Antibody Fv substitutions against a Pseudomonas CheY-like receiver domain

The starting design is an antibody Fv that the model cannot place reliably on its target, a CheY chemotaxis protein or CheY-like receiver domain from an unclassified Pseudomonas. All structures and changes in binding described here are computed, not measured.

Target sequence: MHSLNVLIIEEHPAQVLHLHQALNACGVFNVRVAEGVTALAQALKGGWAPDIALVDSRCDRTLVGALLEYPPQMSLIVRGEGRASPLELKARKEGIRVLGTLPLQPATRPLHAMLEHYRQTTPRAPKG

Starting design: VH: QVQLVQSGAEVKKPGASVKVSCKASGYTFTQSTIHWVRQAPGQGLEWIGKIIILLDIPHFNQKFEDRATLTVDRSTSTVYMELSSLRSEDTAVYYCAKARYTRLDYWGQGTTVTVSS VL: DIQMTQSPSSLSASVGDRVTITCRTSGNIDNFLAWYQQKPGKAPKLLIYNAKTLEDAVPSRFSGSGSGTDYTLTISSLQPEDFATYYCQHMYTNPVTFGGGTKVEIK

Modelled complex:
Amino acid sequence: MHSLNVLIIEEHPAQVLHLHQALNACGVFNVRVAEGVTALAQALKGGWAPDIALVDSRCDRTLVGALLEYPPQMSLIVRGEGRASPLELKARKEGIRVLGTLPLQPATRPLHAMLEHYRQTTPRAPKG
Amino acid sequence: QVQLVQSGAEVKKPGASVKVSCKASGYTFTQSTIHWVRQAPGQGLEWIGKIIILLDIPHFNQKFEDRATLTVDRSTSTVYMELSSLRSEDTAVYYCAKARYTRLDYWGQGTTVTVSS
Amino acid sequence: DIQMTQSPSSLSASVGDRVTITCRTSGNIDNFLAWYQQKPGKAPKLLIYNAKTLEDAVPSRFSGSGSGTDYTLTISSLQPEDFATYYCQHMYTNPVTFGGGTKVEIK
């Protein structure tokens, strides 16, 4: 868990705080946040590569589209109300790995289970 | 209809630089990444690098990192690839290609760059 | 860097033959693999992505299979227009790399 790089794509400060705290409770401390294009570009500078992006299903599609072009091994966790959001369906159709969907304010245990599933099933990128 | 149109053929001497353009049309320019791939005569395909248009973030094959530059002009929907300190082994056809997530779905027509003394 | 080893480097086959081209990778690429066809003097053309998904307008005689580090492109009944060089390519991590190519010649 401590080696995972997790990116939060969220515009709402209270949601960002909740997600950051939930990730820390799961043992994930390499966390960056992007609320828009400028912040996303800054979060990805210096060769930092996310393993997982937590994406609000209501986020700007252009922003999410650009993120999905960045590292092909990155996986998504989609946050939203209800299942089969347009974002999730499009990502799966294009062959992008989606670990699953969580509520907008996920509890720690479901989040931890999803992160552990990622670590157990996802091939690690070769050393650089 | 998605289209990538590249600049014309170039003849260069060793040590010079070349700048190849790739003008995109038929889609929202910022929705994709542009890759650059070259092919020396009788050889296979070699990846040079890519640029994530919306983020203005380039990535390079380490082989080219010291000599290649990728830039974007959003007002003309054009990507530029510049390769400096040219040598004869840089003689190739240079392609730009549009990415769609995990694949390169549209390719430019290619630009022949010849490096000779 | 992930190395892509494509075999054979060339083959000759008759119209109607089943042709199989393999691509082996030095590390697991989790099906982030594409196949391209290139005819002389032209840019490559996408055939298959995500290892098994056929690109629009590509004939159904083309198919992809495999996983992990071993991938296969199959042409079920070779046609005269399939004379070309075929490349595999991964897009799992940077740098993107291509296989060395397989030249398919019609007898």
């Amino acid at each position: 868990m401590h080696s995972l790089n997790v990116l939060i794509i969220e515009e709402h400060p209270a949601q960002v705080l909740h997600l950051h705290q939930a990730l820390n409770a799961c043992g994930v401390f390499n966390v960056r946040v992007a609320e828009g294009v400028t912040a996303l570009a800054q979060a990805l500078k210096g060769g930092w590569a996310p393993d997982i992006a937590l994406v609000d299903s209501r986020c700007d599609r252009t922003l999410v589209g650009a993120l999905l072009e960045y590292p092909p091994q990155m996986s998504l966790i989609v946050r939203g109300e209800g299942r089969a959001s347009p974002l999730e369906l499009k990502a799966r159709k294009e062959g992008i790995r989606v670990l699953g969907t969580l509520p907008l304010q996920p509890a720690t245990r479901p989040l931890h289970a999803m992160l552990e599933h990622y670590r157990q099933t996802t091939p690690r990128a070769p050393k650089g | 209809q998605v289209q990538l149109v590249q600049s014309g053929a170039e003849v260069k001497k060793p040590g010079a630089s070349v700048k190849v353009s790739c003008k995109a049309s038929g889609y929202t320019f910022t929705q994709s990444t542009i890759h650059w791939v070259r092919q020396a005569p009788g050889q296979g395909l070699e990846w040079i690098g890519k640029i994530i248009i919306l983020l203005d973030i380039p990535h390079f094959n380490q082989k080219f990192e010291d000599r290649a530059t990728l830039t974007v002009d959003r007002s003309t929907s054009t990507v530029y690839m510049e390769l400096s300190s040219l040598r004869s082994e840089d003689t190739a056809v240079y392609y730009c290609a549009k990415a769609r997530y995990t694949r390169l779905d549209y390719w430019g027509q290619g630009t022949t760059v010849t490096v000779s003394s | 860097d992930i190395q892509m080893t494509q075999s054979p480097s060339s083959l000759s086959a008759s119209v109607g033959d089943r042709v199989t081209i393999t691509c082996r990778t030095s590390g697991n690429i989790d099906n982030f693999l594409a196949w391209y066809q290139q005819k002389p003097g032209k840019a490559p053309k996408l055939l298959i992505y995500n290892a098994k998904t056929l690109e629009d307008a590509v004939p159904s005689r083309f198919s992809g299979s495999g996983s992990g580090t071993d991938y296969t492109l199959t042409i079920s009944s070779l046609q005269p227009e399939d004379f070309a060089t075929y490349y595999c390519q991964h897009m799992y991590t940077n740098p993107v790399t291509f296989g060395g190519g397989t030249k398919v010649e019609i007898k």

HC and LC denote the binder's heavy (VH) and light (VL) chains, each numbered sequentially. Every trial is made on the running best, initially the starting design, and compared with it.

Trial 1. HC R103L replaces a positively charged arginine in CDR-H3 with a branched hydrocarbon. With the pose unsettled, the arginine has no known partner. Per the model, R103L impairs recognition of the target. The variant is also unplaced, so a need for charge or reach here is only a guess.

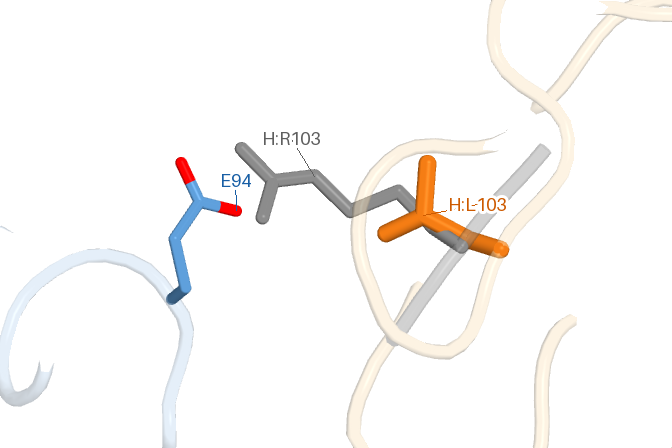
HC R103L near target E94, with the old side chain in gray, the new one in orange and the target in blue. Each close-up shows one of several predicted models, with close polar atoms joined by dashes; the text follows the consensus of the predictions, so the two can differ.

Trial 2. HC R103H puts a shorter, mostly neutral ring in place of the same arginine, whose contacts remain unknown. Per the model, R103H lowers affinity for the target. No dependable pose emerges, but two losses suggest that arginine offers something leucine and histidine both lack, perhaps a long reach ending in a full charge.

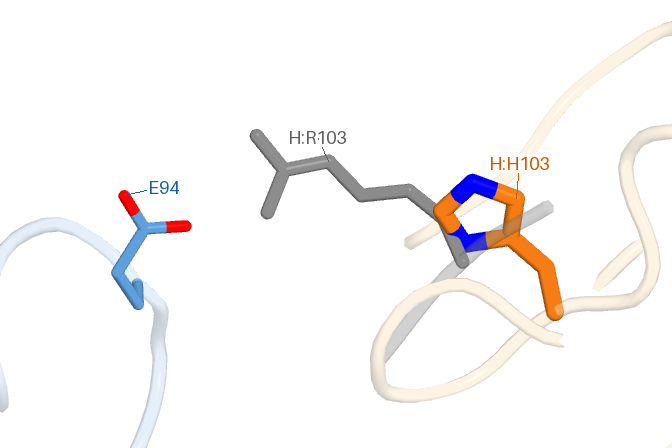
HC R103H shown with target E94.

Trial 3. HC L55P exchanges a CDR-H2 leucine, not yet assigned any contacts, for proline. The L55P variant is predicted to bind the target less tightly than the running best. Its placement is uncertain too. Proline restricts the backbone and offers less hydrophobic reach, either of which could hurt this loop.

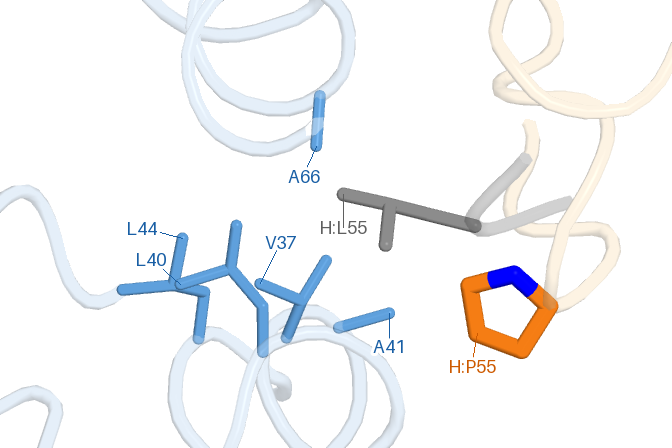
HC L55P shown with target V37, L40, A41, L44 and A66.

Trial 4. HC L54Y changes the neighboring CDR-H2 leucine, likewise without established partners, to tyrosine. The L54Y variant is expected to bind less tightly than the running best, though this is in some doubt. The complex stays unresolved. A large aromatic ring may be harder to accommodate than leucine.

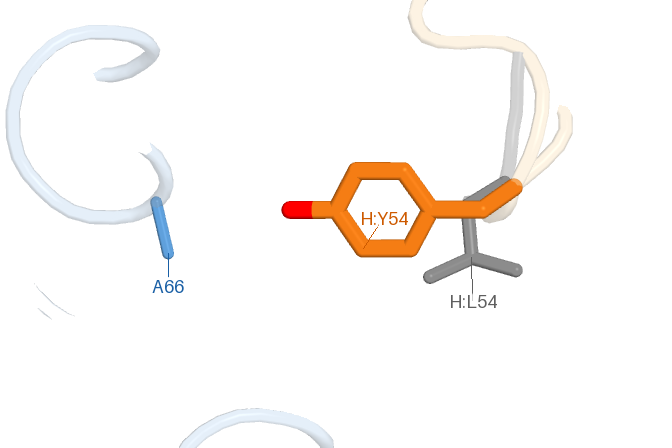
HC L54Y shown with target A66, with the old binder laid onto the new pose.

Trial 5. HC Y101E swaps a CDR-H3 tyrosine, whose contacts cannot yet be read, for glutamate. Predicted affinity following Y101E, with the running best as reference, probably decreases. There is no trustworthy pose to explain this, although the substitution both removes a broad packing surface and adds a negative charge.

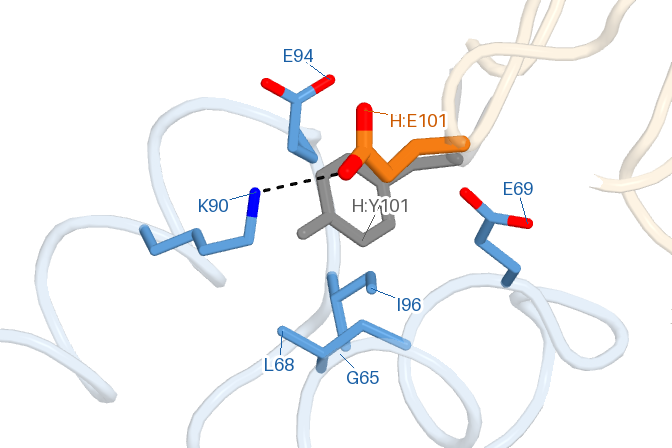
HC Y101E shown with target G65, L68, E69, K90, E94 and I96.

Trial 6. HC L55I replaces the CDR-H2 leucine, still without defined contacts, with its isomer. The predicted outcome for L55I is essentially no change in affinity, and the leucine stays. The pose remains uncertain. Taken with the proline result, this suggests that the position accepts an aliphatic side chain of this size with an ordinary backbone.

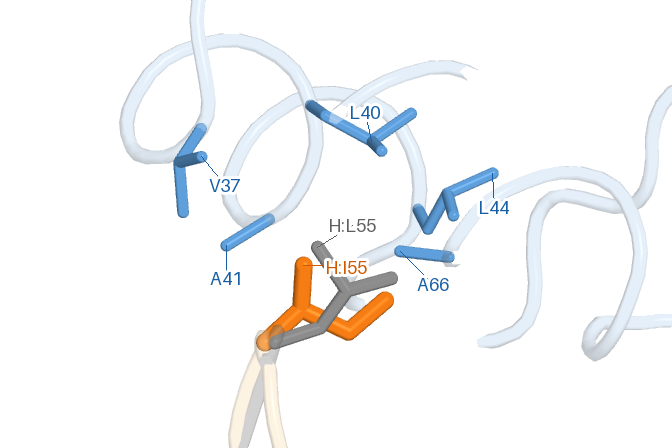
HC L55I shown with target V37, L40, A41, L44 and A66.

Trial 7. LC Y92S shrinks a CDR-L3 tyrosine with no identifiable partners to serine. Per the model, Y92S leaves recognition of the target about the same, and the tyrosine stays. Neither design is placed reliably, so this says little about what the ring could contribute in a settled complex.

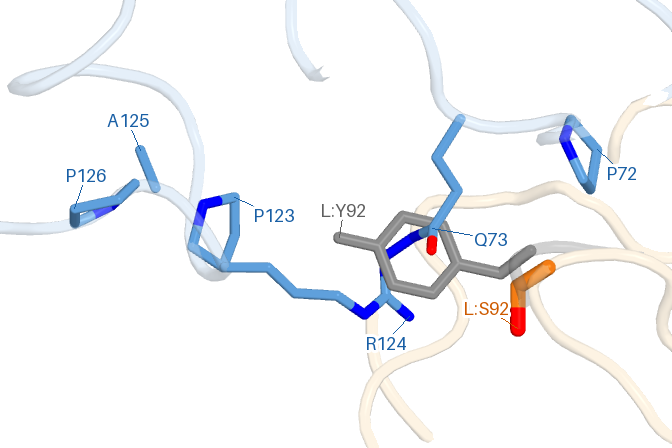
LC Y92S shown with target P72, Q73, P123, R124, A125 and P126.

Trial 8. HC A99D puts aspartate at the start of CDR-H3, replacing an alanine whose contacts are undetermined. Per the model, A99D lowers affinity for the target. The variant gives no usable pose. A carboxylate may be poorly tolerated at the base of the loop, where it could be partly buried.

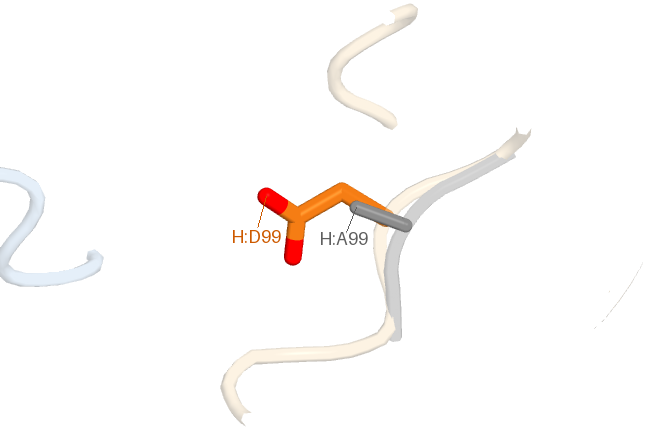
HC A99D with the old binder laid onto the new pose and no target residue close enough to draw.

Trial 9. HC T30V trades the hydroxyl of a CDR-H1 threonine, again without known partners, for a methyl group. The T30V variant is predicted to bind the target more tightly and becomes the running best. The binder now takes a definable pose, yet HC V30 makes no lasting contact with the target. Its contacts do not explain the gain, which may come indirectly through the shape of the loop.

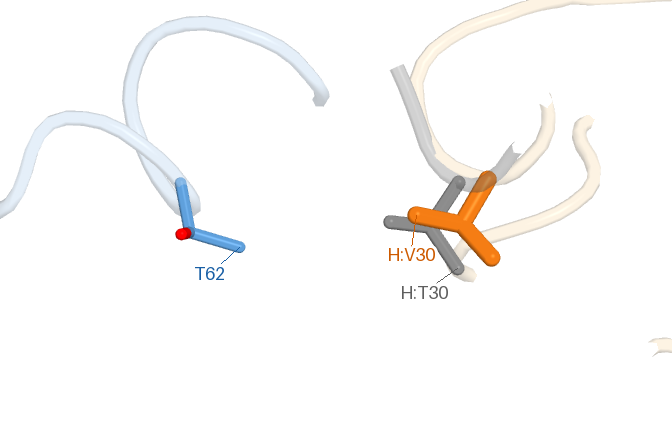
HC T30V shown with target T62.

Trial 10. HC T102S removes a methyl group from a CDR-H3 threonine that only grazes target E94. The T102S variant should, by the model, bind less tightly than the running best. The pose becomes unreliable again. So light a contact hardly accounts for this, and the branched threonine may instead help hold CDR-H3 in shape.

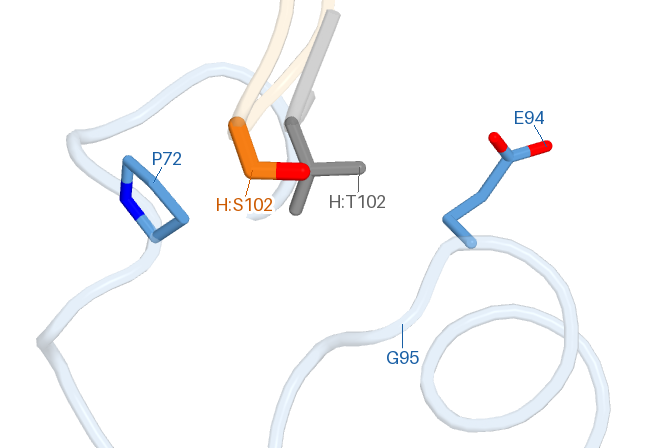
HC T102S shown with target P72, E94 and G95.

Trial 11. HC Y101F removes the hydroxyl from the tyrosine, which rests against target L68, E69, E94 and I96. Computed affinity following Y101F decreases relative to the running best. Phenylalanine lies against the same residues, but the salt bridge between LC D30 and target R97 disappears. The hydroxyl may suit the charged surroundings or help set the binding angle. Together with the probable loss for glutamate, this suggests that ring and hydroxyl are wanted together.

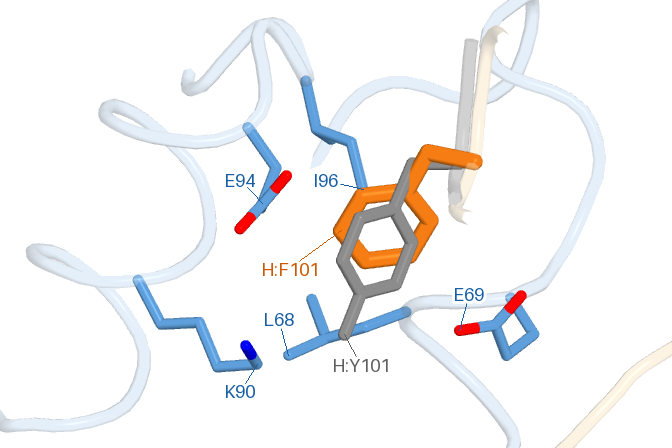
HC Y101F shown with target L68, E69, K90, E94 and I96.

Trial 12. HC R103Y substitutes tyrosine for the arginine, now seen to form a salt bridge with target E94. The predicted outcome for R103Y is a large loss of affinity. The binder no longer has a dependable placement. Tyrosine, like leucine and histidine before it, lacks a full positive charge to pair with that glutamate, which plausibly explains all three losses.

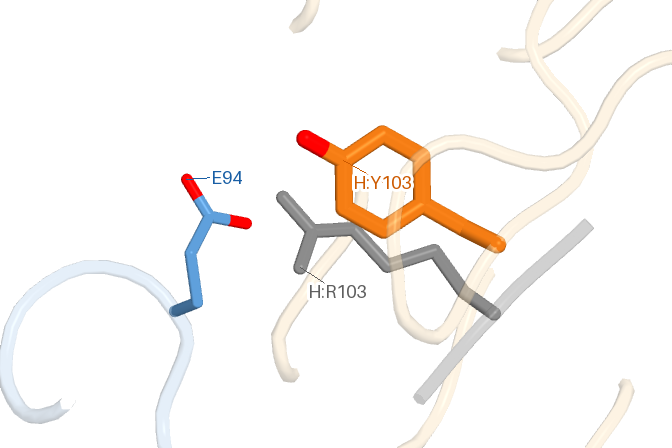
HC R103Y shown with target E94.

Trial 13. HC L54F introduces phenylalanine where the leucine nestles against target V37, T62 and A66. Per the model, L54F severely impairs recognition of the target. The defined pose is lost. Phenylalanine is just as hydrophobic, so shape is the likelier problem: this patch of small helical residues seems to fit leucine better than a rigid ring, in line with the probable loss for tyrosine.

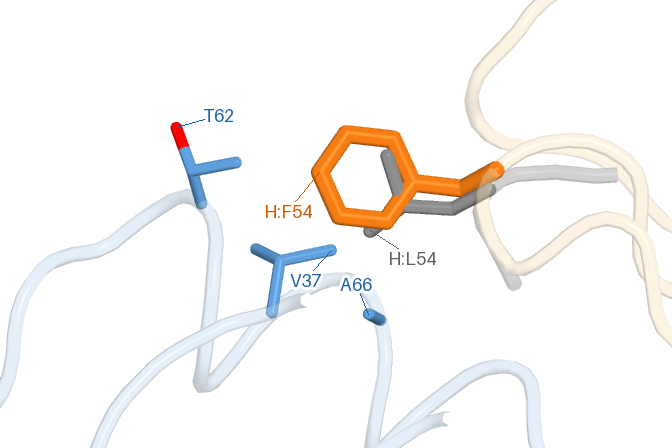
HC L54F shown with target V37, T62 and A66.

Trial 14. LC D30H replaces a CDR-L1 aspartate that forms a salt bridge with target R97. Per the model, D30H does not appreciably alter affinity, and the aspartate stays. The histidine only brushes target P123. LC N28 loses its contact with that proline, while LC Y92 loses a hydrogen bond to the proline's backbone and its packing on target A125. Meanwhile, HC Y101 gains contact with target K90, and LC F32 with target G95. These shifts may offset each other, and the salt bridge appears dispensable.

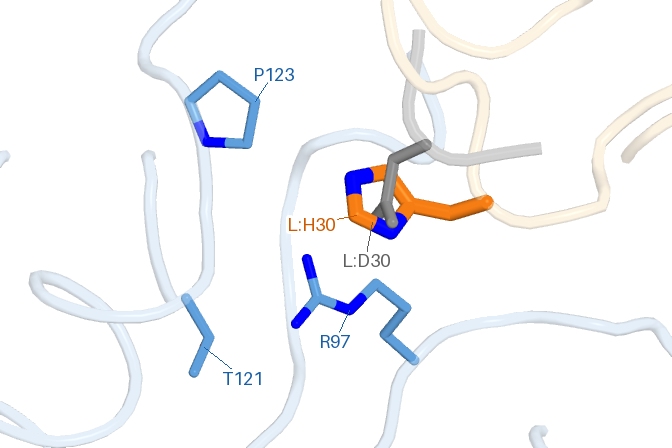
LC D30H shown with target R97, T121 and P123.

Trial 15. HC A99S adds a hydroxyl to an alanine that makes only glancing contact with target E69. The A99S variant is predicted to bind more tightly and becomes the running best. The serine forms a hydrogen bond with that glutamate. This apparently outweighs HC R100 moving close to the like-charged target K90 and HC I57 losing contact with target A41. A small neutral donor suits an acidic partner, whereas the aspartate tried earlier would be expected to repel it.

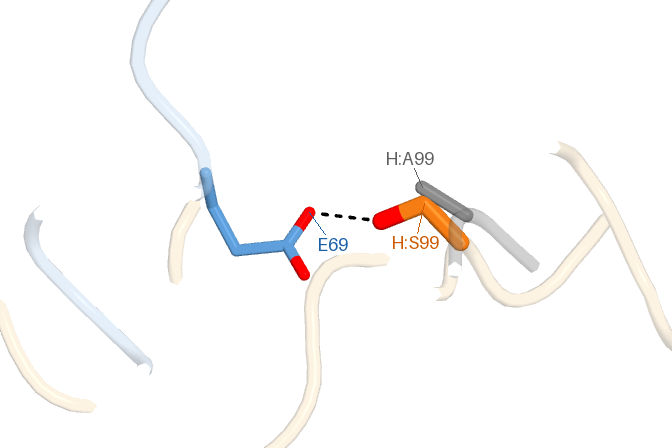
HC A99S shown with target E69.

Trial 16. LC F32K puts lysine in place of a CDR-L1 phenylalanine that only skims target P72 and G95. The F32K variant should, by the model, bind more tightly, and it becomes the running best. The lysine forms a hydrogen bond with the backbone of target G95. A flexible side chain tipped with a donor probably makes better use of this loop's carbonyl than a loosely packed ring does.

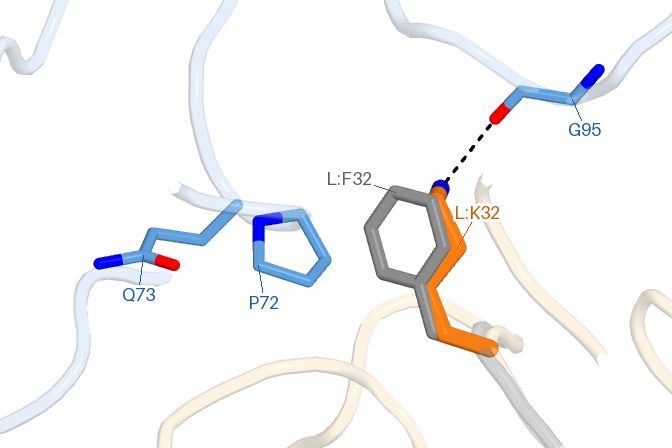
LC F32K shown with target P72, Q73 and G95.

The best design overall carries HC T30V, HC A99S and LC F32K. It is predicted to bind far better than the starting design, and its interface is modelled with confidence.

Final design: VH: QVQLVQSGAEVKKPGASVKVSCKASGYTFVQSTIHWVRQAPGQGLEWIGKIIILLDIPHFNQKFEDRATLTVDRSTSTVYMELSSLRSEDTAVYYCAKSRYTRLDYWGQGTTVTVSS VL: DIQMTQSPSSLSASVGDRVTITCRTSGNIDNKLAWYQQKPGKAPKLLIYNAKTLEDAVPSRFSGSGSGTDYTLTISSLQPEDFATYYCQHMYTNPVTFGGGTKVEIK

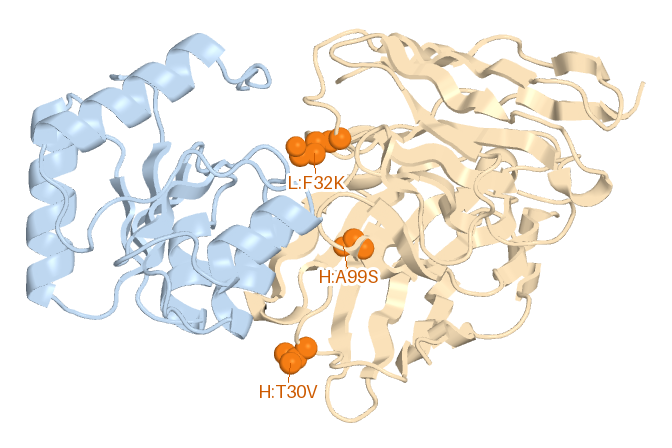
The whole final complex, with the target in pale blue, the binder in pale orange and the side chains that differ from the start as orange spheres.

The predictions favor a binder that satisfies two target glutamates, E69 and E94. Target E94 takes salt bridges from HC R103 and HC R100, and its backbone forms hydrogen bonds with HC R103 and LC N50. Target E69 forms hydrogen bonds with HC S99 and the backbone of HC Y101, and through its own backbone with HC K50. The HC Y101 ring lies across both glutamates and target G65 and L68. The preferred side chains here are arginine at HC 103, a small neutral donor at HC 99 and tyrosine at HC 101, with threonine at HC 102 as likely support.

Beside this polar center, the predictions favor aliphatic packing on the target's helices. HC L54 covers target V37, T62 and A66, and HC L55, where isoleucine is also tolerated, covers target L40 and A66. HC I57 meets target A41, L44 and Y70 in the final model. Valine at HC 30 helps without a steady contact of its own. On the light chain, lysine at LC 32 supplies a donor for the backbone of target G95, while LC 30 and LC 92 look more permissive, the latter tested only before the pose settled.

The changes to avoid, by these predictions, are replacing the arginine at HC 103, placing an aromatic ring at HC 54 or proline at HC 55, trimming HC Y101 or HC T102, and adding an acid at HC 99 or, probably, HC 101.